# Fitting a helical minibinder to a bacterial RNA-binding protein

This site on a bacterial RNA-binding protein mixes acidic, basic and nonpolar side chains with exposed backbone. A binder has to cover greasy patches without stranding polar groups or crowding like charges.

Target sequence: MDDEKDVRIDKWLWAARFFKTRSIAAQAVTGGKVHGNGVRVKPSRNVQLGDILTIRCGDWQYVVAVRGISSRRGPAAEARKLYEETAESVNTRERQREDRRLLGPGPIAPSGRPSKRDRRLIRSFTGKEE

Starting binder, 70 residues: MSKEEFYRRRARINFYYLEKYNAANRALYEEEKRDPDSPLAKRLRREIAETYRAWQEALRRLREEARAQQ

Predicted complex (target, then binder):
Amino acid sequence: MDDEKDVRIDKWLWAARFFKTRSIAAQAVTGGKVHGNGVRVKPSRNVQLGDILTIRCGDWQYVVAVRGISSRRGPAAEARKLYEETAESVNTRERQREDRRLLGPGPIAPSGRPSKRDRRLIRSFTGKEE
Amino acid sequence: MSKEEFYRRRARINFYYLEKYNAANRALYEEEKRDPDSPLAKRLRREIAETYRAWQEALRRLREEARAQQ
Repeated sequence: MDDEKDVRIDKWLWAARFFKTRSIAAQAVTGGKVHGNGVRVKPSRNVQLGDILTIRCGDWQYVVAVRGISSRRGPAAEARKLYEETAESVNTRERQREDRRLLGPGPIAPSGRPSKRDRRLIRSFTGKEE
Repeated sequence: MSKEEFYRRRARINFYYLEKYNAANRALYEEEKRDPDSPLAKRLRREIAETYRAWQEALRRLREEARAQQ
């Protein structure tokens, strides 16, 4: 049982394979692309088990719970053990991918917005509840 | 309440409800392919809504406890 402590969120995002490099992950955090428990996170913030993270990667959005803390970037299968994604986040992203394949390039703007249920979950962690 | 205790309790709440929320959502996804208007689909939608509500209530209570002990 090897629990890592005090892993910065930018390193965790890289270890979990949401971003190709730690530098890109840090830029995403600084740019407001990552929220933790409804609040924009600072790059210096350490991840905690059970954090609900909203992560924007380009046009895609992921809503995940942190299930493991690691500073190491292993293969994709190991990286997937570090988090559990909400079922609606998965379904929304898959639906968006299928829409783009069927519709092709055109005037229809891609939507990276979370599902209604994911928005409710995200809102529960926002400052509106403060 | 200490930061460590708050994080631990929040994690317990989030893991407990996320598991229930995802299980019900996956079940609903499969049932909607079969029959979106079945009694099972309707029951699963209610279960998802109730799970979400209980989840938010648990987090609200935790935050209130944390503030009361500061």

All structures and outcomes here are predictions from a model, unverified by experiment. Each trial alters the binder and is compared with the baseline, the best design so far.

## 1. Position 8

Problem: What does the charge reversal Arg8Glu do in the first helix?

Solution: Computed binding stays about level, and the baseline stands. Neither side chain keeps contact with the target, which probably explains the indifference. Elsewhere, binder Tyr29 gains packing against target Arg95.

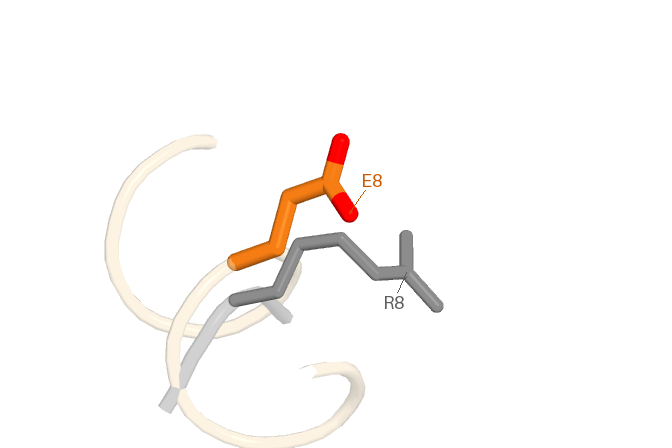
Arg8Glu, with no target residue near enough to draw; close-ups show old side chains in gray, new ones in orange and target residues in blue. Only one of the repeated predictions is pictured each time, with dashes for its possible hydrogen bonds; the text follows the consensus of the predictions, so the two can differ.

## 2. Position 39

Problem: Does Pro39Ala, in the second helix, matter?

Solution: Computed binding hardly moves, so proline stays. Alanine frees the backbone from proline's ring, but neither residue engages the target.

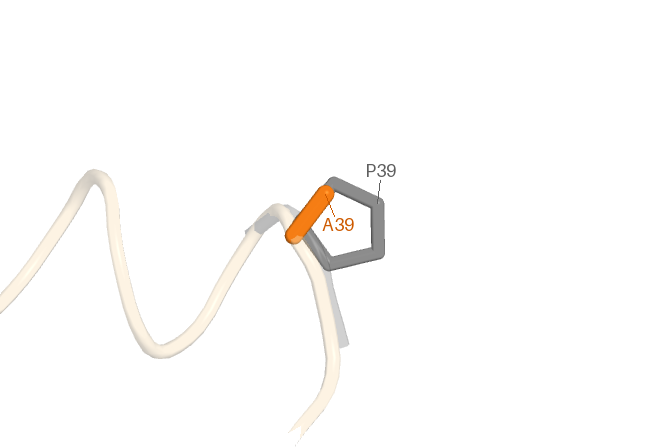
Pro39Ala, with the old binder laid onto the new pose and no target residue close enough to draw.

## 3. Position 56

Problem: How does Gln56Met fare in the second helix?

Solution: Computed binding goes down sharply, and the substitution is dropped. Gln56 rests against target Ser124, whereas the variant cannot be placed reliably. A polar amide may suit this hydroxyl-bearing neighbor better than methionine's thioether.

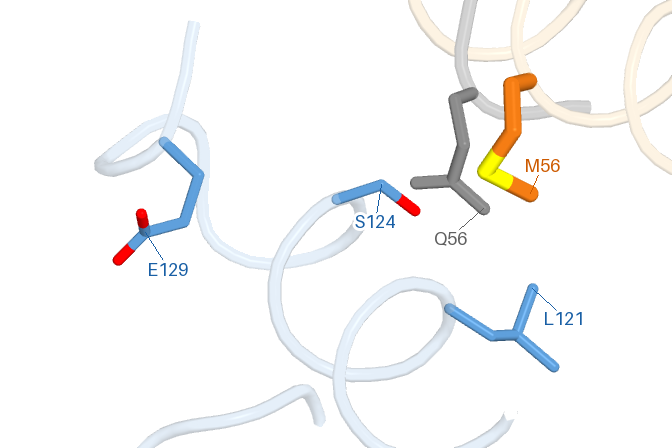
Gln56Met near target Leu121, Ser124 and Glu129.

## 4. Positions 11 and 18

Problem: What follows from Ala11Gln/Leu18Phe in the first helix?

Solution: Computed binding falls steeply, and the pair is discarded. In the baseline, Ala11 grazes target Leu49 and Gly50, while Leu18 packs against target Glu84 and Thr86. The variant has no dependable pose. Both side chains grow, so either might crowd the interface.

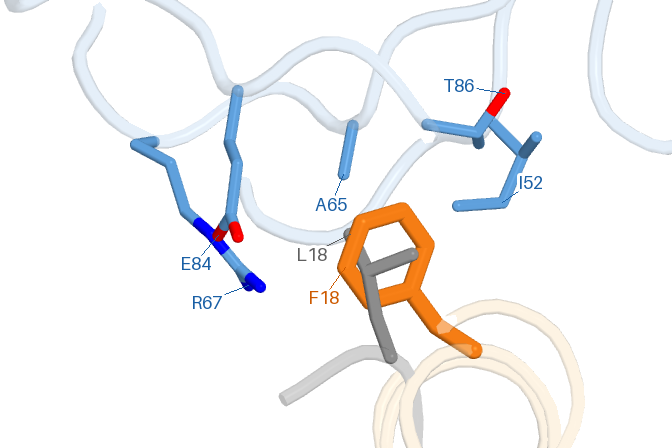
Leu18Phe among target Ile52, Ala65, Arg67, Glu84 and Thr86.

## 5. Positions 10 and 25

Problem: What is the effect of Arg10Gln/Asn25Asp, both in the first helix?

Solution: Computed binding goes far down, leaving the baseline in place. Arg10 lies against target Asn37 and forms a salt bridge with target Asp51, despite nearby target Arg45. Asn25 brushes target Ala87, Glu88 and Arg117. Losing the bridge or bringing an acid near Glu88 could each hurt, but the variant's pose is too uncertain to tell.

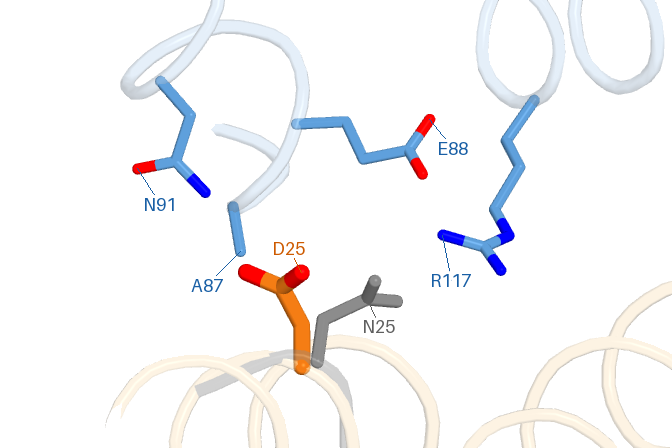
Asn25Asp, laid onto the earlier pose, near target Ala87, Glu88, Asn91 and Arg117.

## 6. Positions 11 and 63

Problem: What happens with Ala11Leu/Arg63Gln, one in each helix?

Solution: Computed binding drops heavily, and neither is kept. No trustworthy pose emerges. Arg63 has no lasting target contact, so suspicion falls on leucine, which may not fit where Ala11 skims target Leu49 and Gly50. The paired change leaves that unproven.

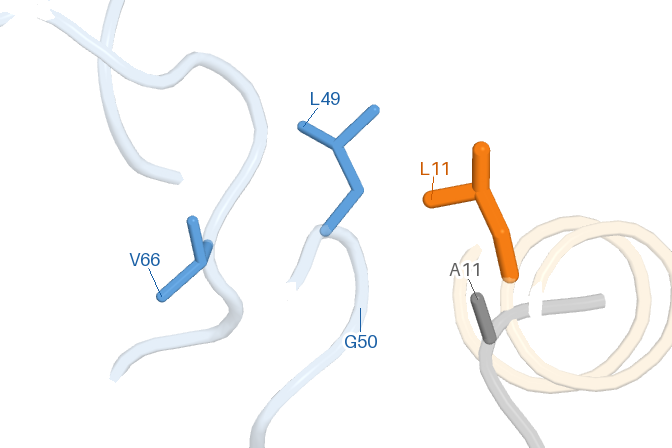
Ala11Leu beside target Leu49, Gly50 and Val66.

## 7. Positions 7 and 14

Problem: How does the first helix take Tyr7Gln/Asn14Phe?

Solution: Computed binding goes down a long way, so the baseline holds. Tyr7 leans on target Gln48, and Asn14 hydrogen-bonds to the backbone of target Gly50 while touching target Ile52. Glutamine gives up a flat packing surface, and phenylalanine cannot make that bond. Either could explain why the variant finds no clear placement.

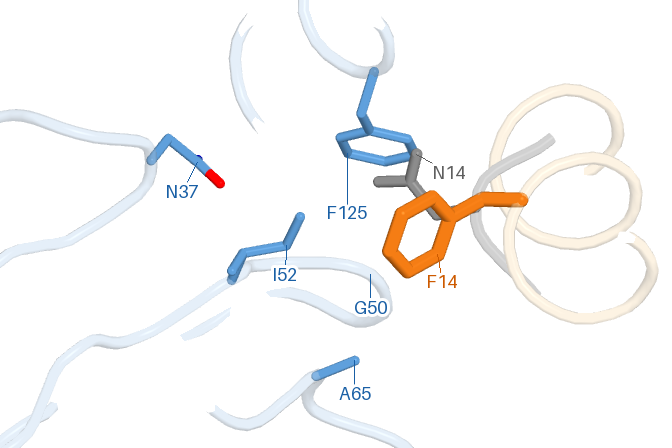
Asn14Phe among target Asn37, Gly50, Ile52, Ala65 and Phe125.

## 8. Positions 23 and 52

Problem: What comes of Ala23Pro/Tyr52His, one in each helix?

Solution: Computed binding goes up, and this becomes the baseline. Tyr52 packs against target Arg120 and Leu121 and hydrogen-bonds to the Arg120 backbone, yet the smaller histidine holds no steady contact. Position 23 stays off the target, though proline could bend its helix. The contacts do not explain the gain, and neither substitution can be credited alone.

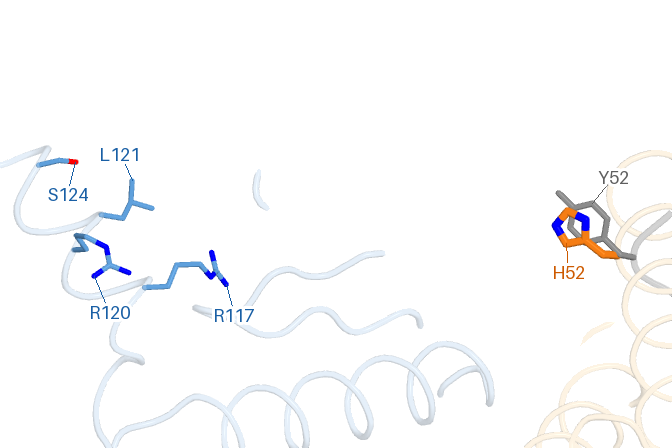
Tyr52His near target Arg117, Arg120, Leu121 and Ser124.

## 9. Positions 7 and 15

Problem: What does Tyr7Phe/Phe15Tyr, which moves a hydroxyl between rings, do?

Solution: Computed binding plunges, and both are set aside. Tyr7 loses its hydroxyl beside target Gln48, while Phe15, which sits against target Gly50, Val66 and Arg67, gains one. Burying an unpartnered hydroxyl could be costly, but without a reliable pose either change may be responsible.

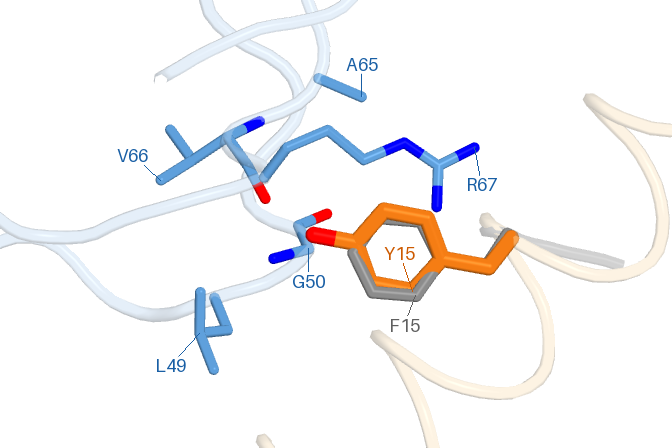
Phe15Tyr, laid onto the earlier pose, with target Leu49, Gly50, Ala65, Val66 and Arg67.

## 10. Positions 25 and 48

Problem: How does Asn25Val/Ile48Val, a valine in each helix, compare?

Solution: Computed binding rises, and both join the baseline. Asn25 only skims target Ala87, Glu88 and Asn91, whereas Val25 packs against Ala87 and Glu88. Position 48 remains out of contact. Binder Phe15 also gains target Leu49, and binder Leu59 meets target Phe125. Valine's nonpolar fit at 25 is a plausible cause, though it is not tested alone.

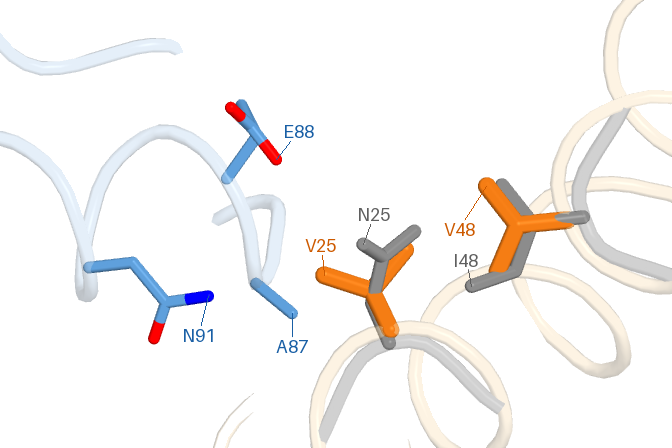
Asn25Val/Ile48Val, with the old binder laid onto the new pose, and target Ala87, Glu88 and Asn91.

## 11. Positions 11 and 18

Problem: What do the two aromatic rings of Ala11Tyr/Leu18Phe do?

Solution: Computed binding goes down drastically, and the baseline is unchanged. Rings replace Ala11, beside target Leu49 and Gly50, and Leu18, against target Glu84 and Thr86, and no credible pose results. Every enlargement of Ala11 accompanies a large predicted loss, suggesting tight space, but each comes with another substitution. Leu18Phe is never isolated either.

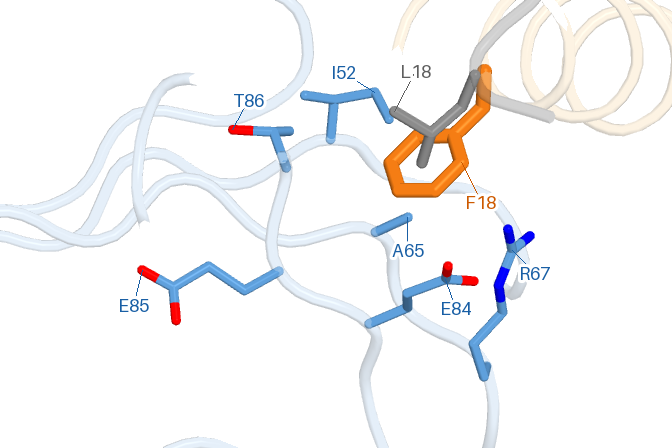
Leu18Phe with target Ile52, Ala65, Arg67, Glu84, Glu85 and Thr86.

## 12. Positions 15 and 52

Problem: What results from Phe15Gln/His52Asn, which turns two rings into amides?

Solution: Computed binding sinks far below the baseline, which is retained. The variant's placement is uncertain. Phe15 covers target Leu49, Gly50, Val66 and Arg67, while His52 merely brushes target Arg120. Losing the phenyl ring seems the likelier cause, since both polar replacements at 15 belong to poorly performing pairs.

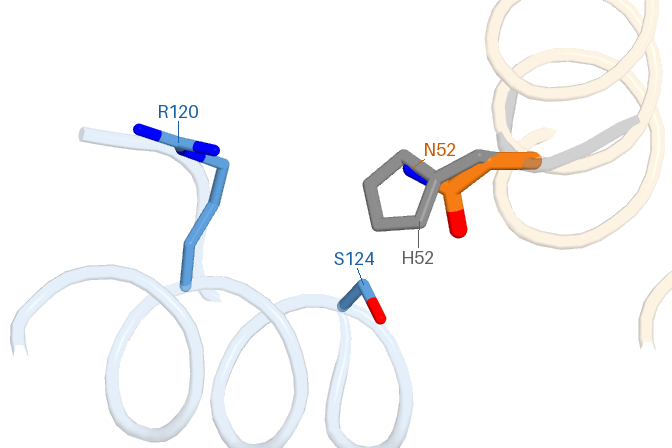
His52Asn, laid onto the earlier pose, near target Arg120 and Ser124.

## 13. Position 14

Problem: What does Asn14Ala do on its own?

Solution: Computed binding goes down, so asparagine stays. Alanine loses the hydrogen bond to target Gly50 and the packing against target Ile52. Binder Phe15 shifts from target Leu49 and Gly50 toward Ala65. Binder Arg10 gains a backbone hydrogen bond to target Leu49, which binder Ala11 now packs against, but these apparently fail to compensate. The amide seems to help seat the helix.

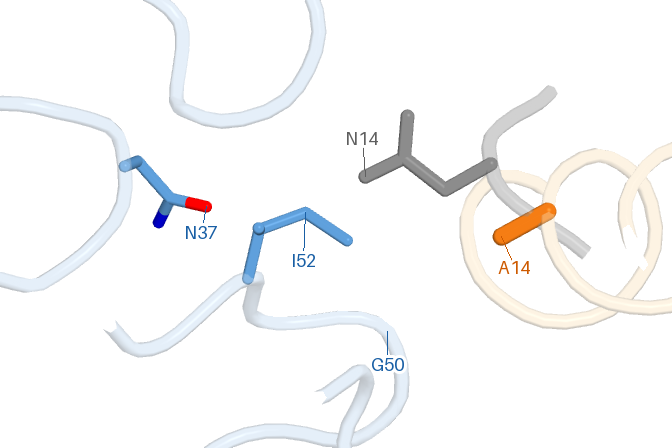
Asn14Ala beside target Asn37, Gly50 and Ile52.

## 14. Position 19

Problem: Does shortening a first-helix acid with Glu19Asp make a difference?

Solution: Computed binding goes up, giving a new baseline. Glu19 has no stable partner, but Asp19 forms a salt bridge with target Arg67. The shorter, less flexible side chain probably positions its charge better, enough to outweigh repulsion from nearby target Glu84.

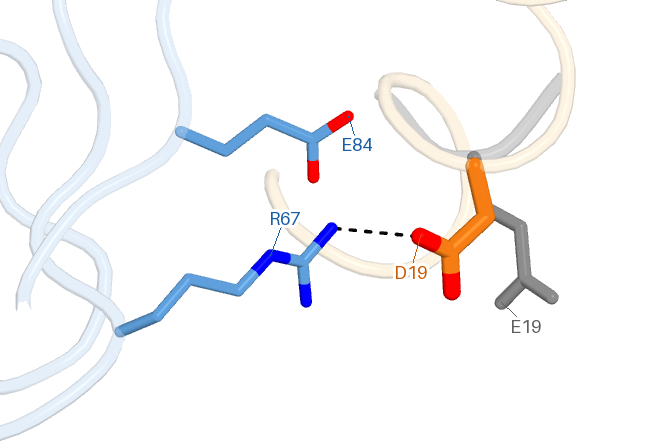
Glu19Asp with target Arg67 and Glu84.

## 15. Positions 21 and 59

Problem: Where does Tyr21Leu/Leu59Arg, one in each helix, lead?

Solution: Computed binding is essentially unchanged, and the pair is not adopted. Leu21 only grazes target Glu88, where Tyr21 packs. Arg59 just reaches target Asn37, while Leu59 has no steady contact in this baseline. Binder His52 gains a hydrogen bond to Glu88 and binder Trp55 meets target Ile52, but binder Phe15 loses target Leu49. Gains and losses may cancel.

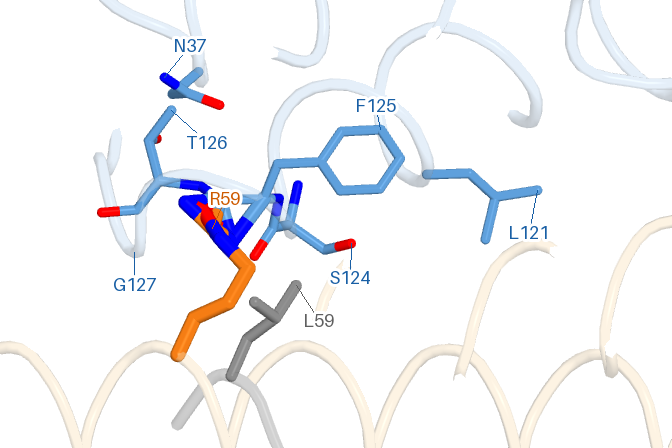
Leu59Arg near target Asn37, Leu121, Ser124 and Phe125.

## 16. Positions 26 and 63

Problem: What does Arg26Tyr/Arg63Lys, again spanning both helices, bring?

Solution: Computed binding holds roughly steady, so both arginines remain. Arg26 skims target Glu84 and Ala87, whereas Tyr26 packs against Ala87. Position 63 stays unengaged. Binder Tyr29 adds packing against Ala87 and a hydrogen bond to target Asp118, yet these contacts bring no clear predicted benefit.

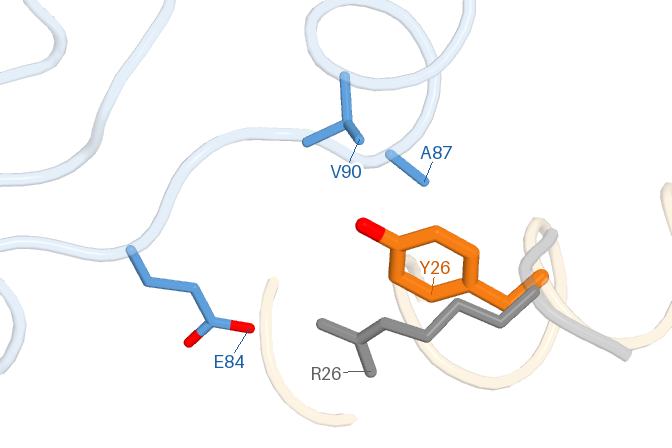
Arg26Tyr near target Glu84, Ala87 and Val90.

## What the predictions favor

The best design comes from trial 14 and carries Glu19Asp/Ala23Pro/Asn25Val/Ile48Val/Tyr52His. Its computed binding is far above the starting binder's, and its interface is confidently modelled.

Final sequence: MSKEEFYRRRARINFYYLDKYNPAVRALYEEEKRDPDSPLAKRLRREVAETHRAWQEALRRLREEARAQQ

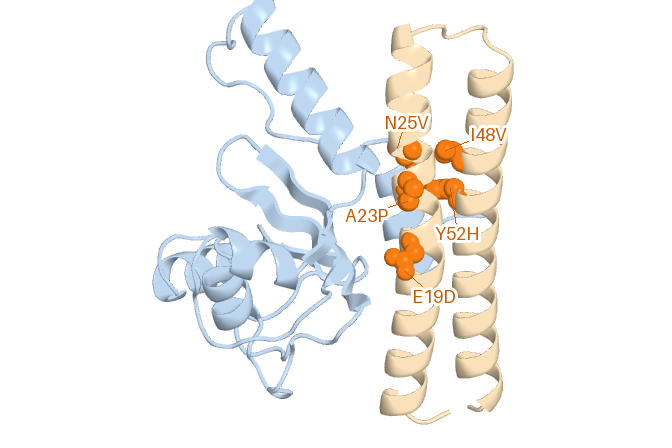
The final complex, with the target pale blue, the binder pale orange and side chains that differ from the start as orange spheres.

The first helix carries the interface, lying across the target's strands and neighboring loops. Single substitutions give the clearest guidance: the predictions favor a small amide at binder position 14 for the backbone of target Gly50, and a short acid at 19 for target Arg67.

Paired substitutions suggest keeping a tiny residue at binder position 11, a nonpolar ring at 15, leucine at 18 and valine at 25, along with Tyr7 against target Gln48 and Arg10 for target Asp51. Binder Asn22, never varied, hydrogen-bonds to target Glu84 and the backbone of Glu85 and Ala87. Binder Tyr21 and Tyr29 rest on target Glu88 and Asn91, respectively.

The predictions argue against methionine at binder position 56 and, less certainly, against bulk at 11, 14 or 18, polar groups at 15 and an acid at 25. They favor a close fit and well-placed polar partners along the first helix over simply adding contacts.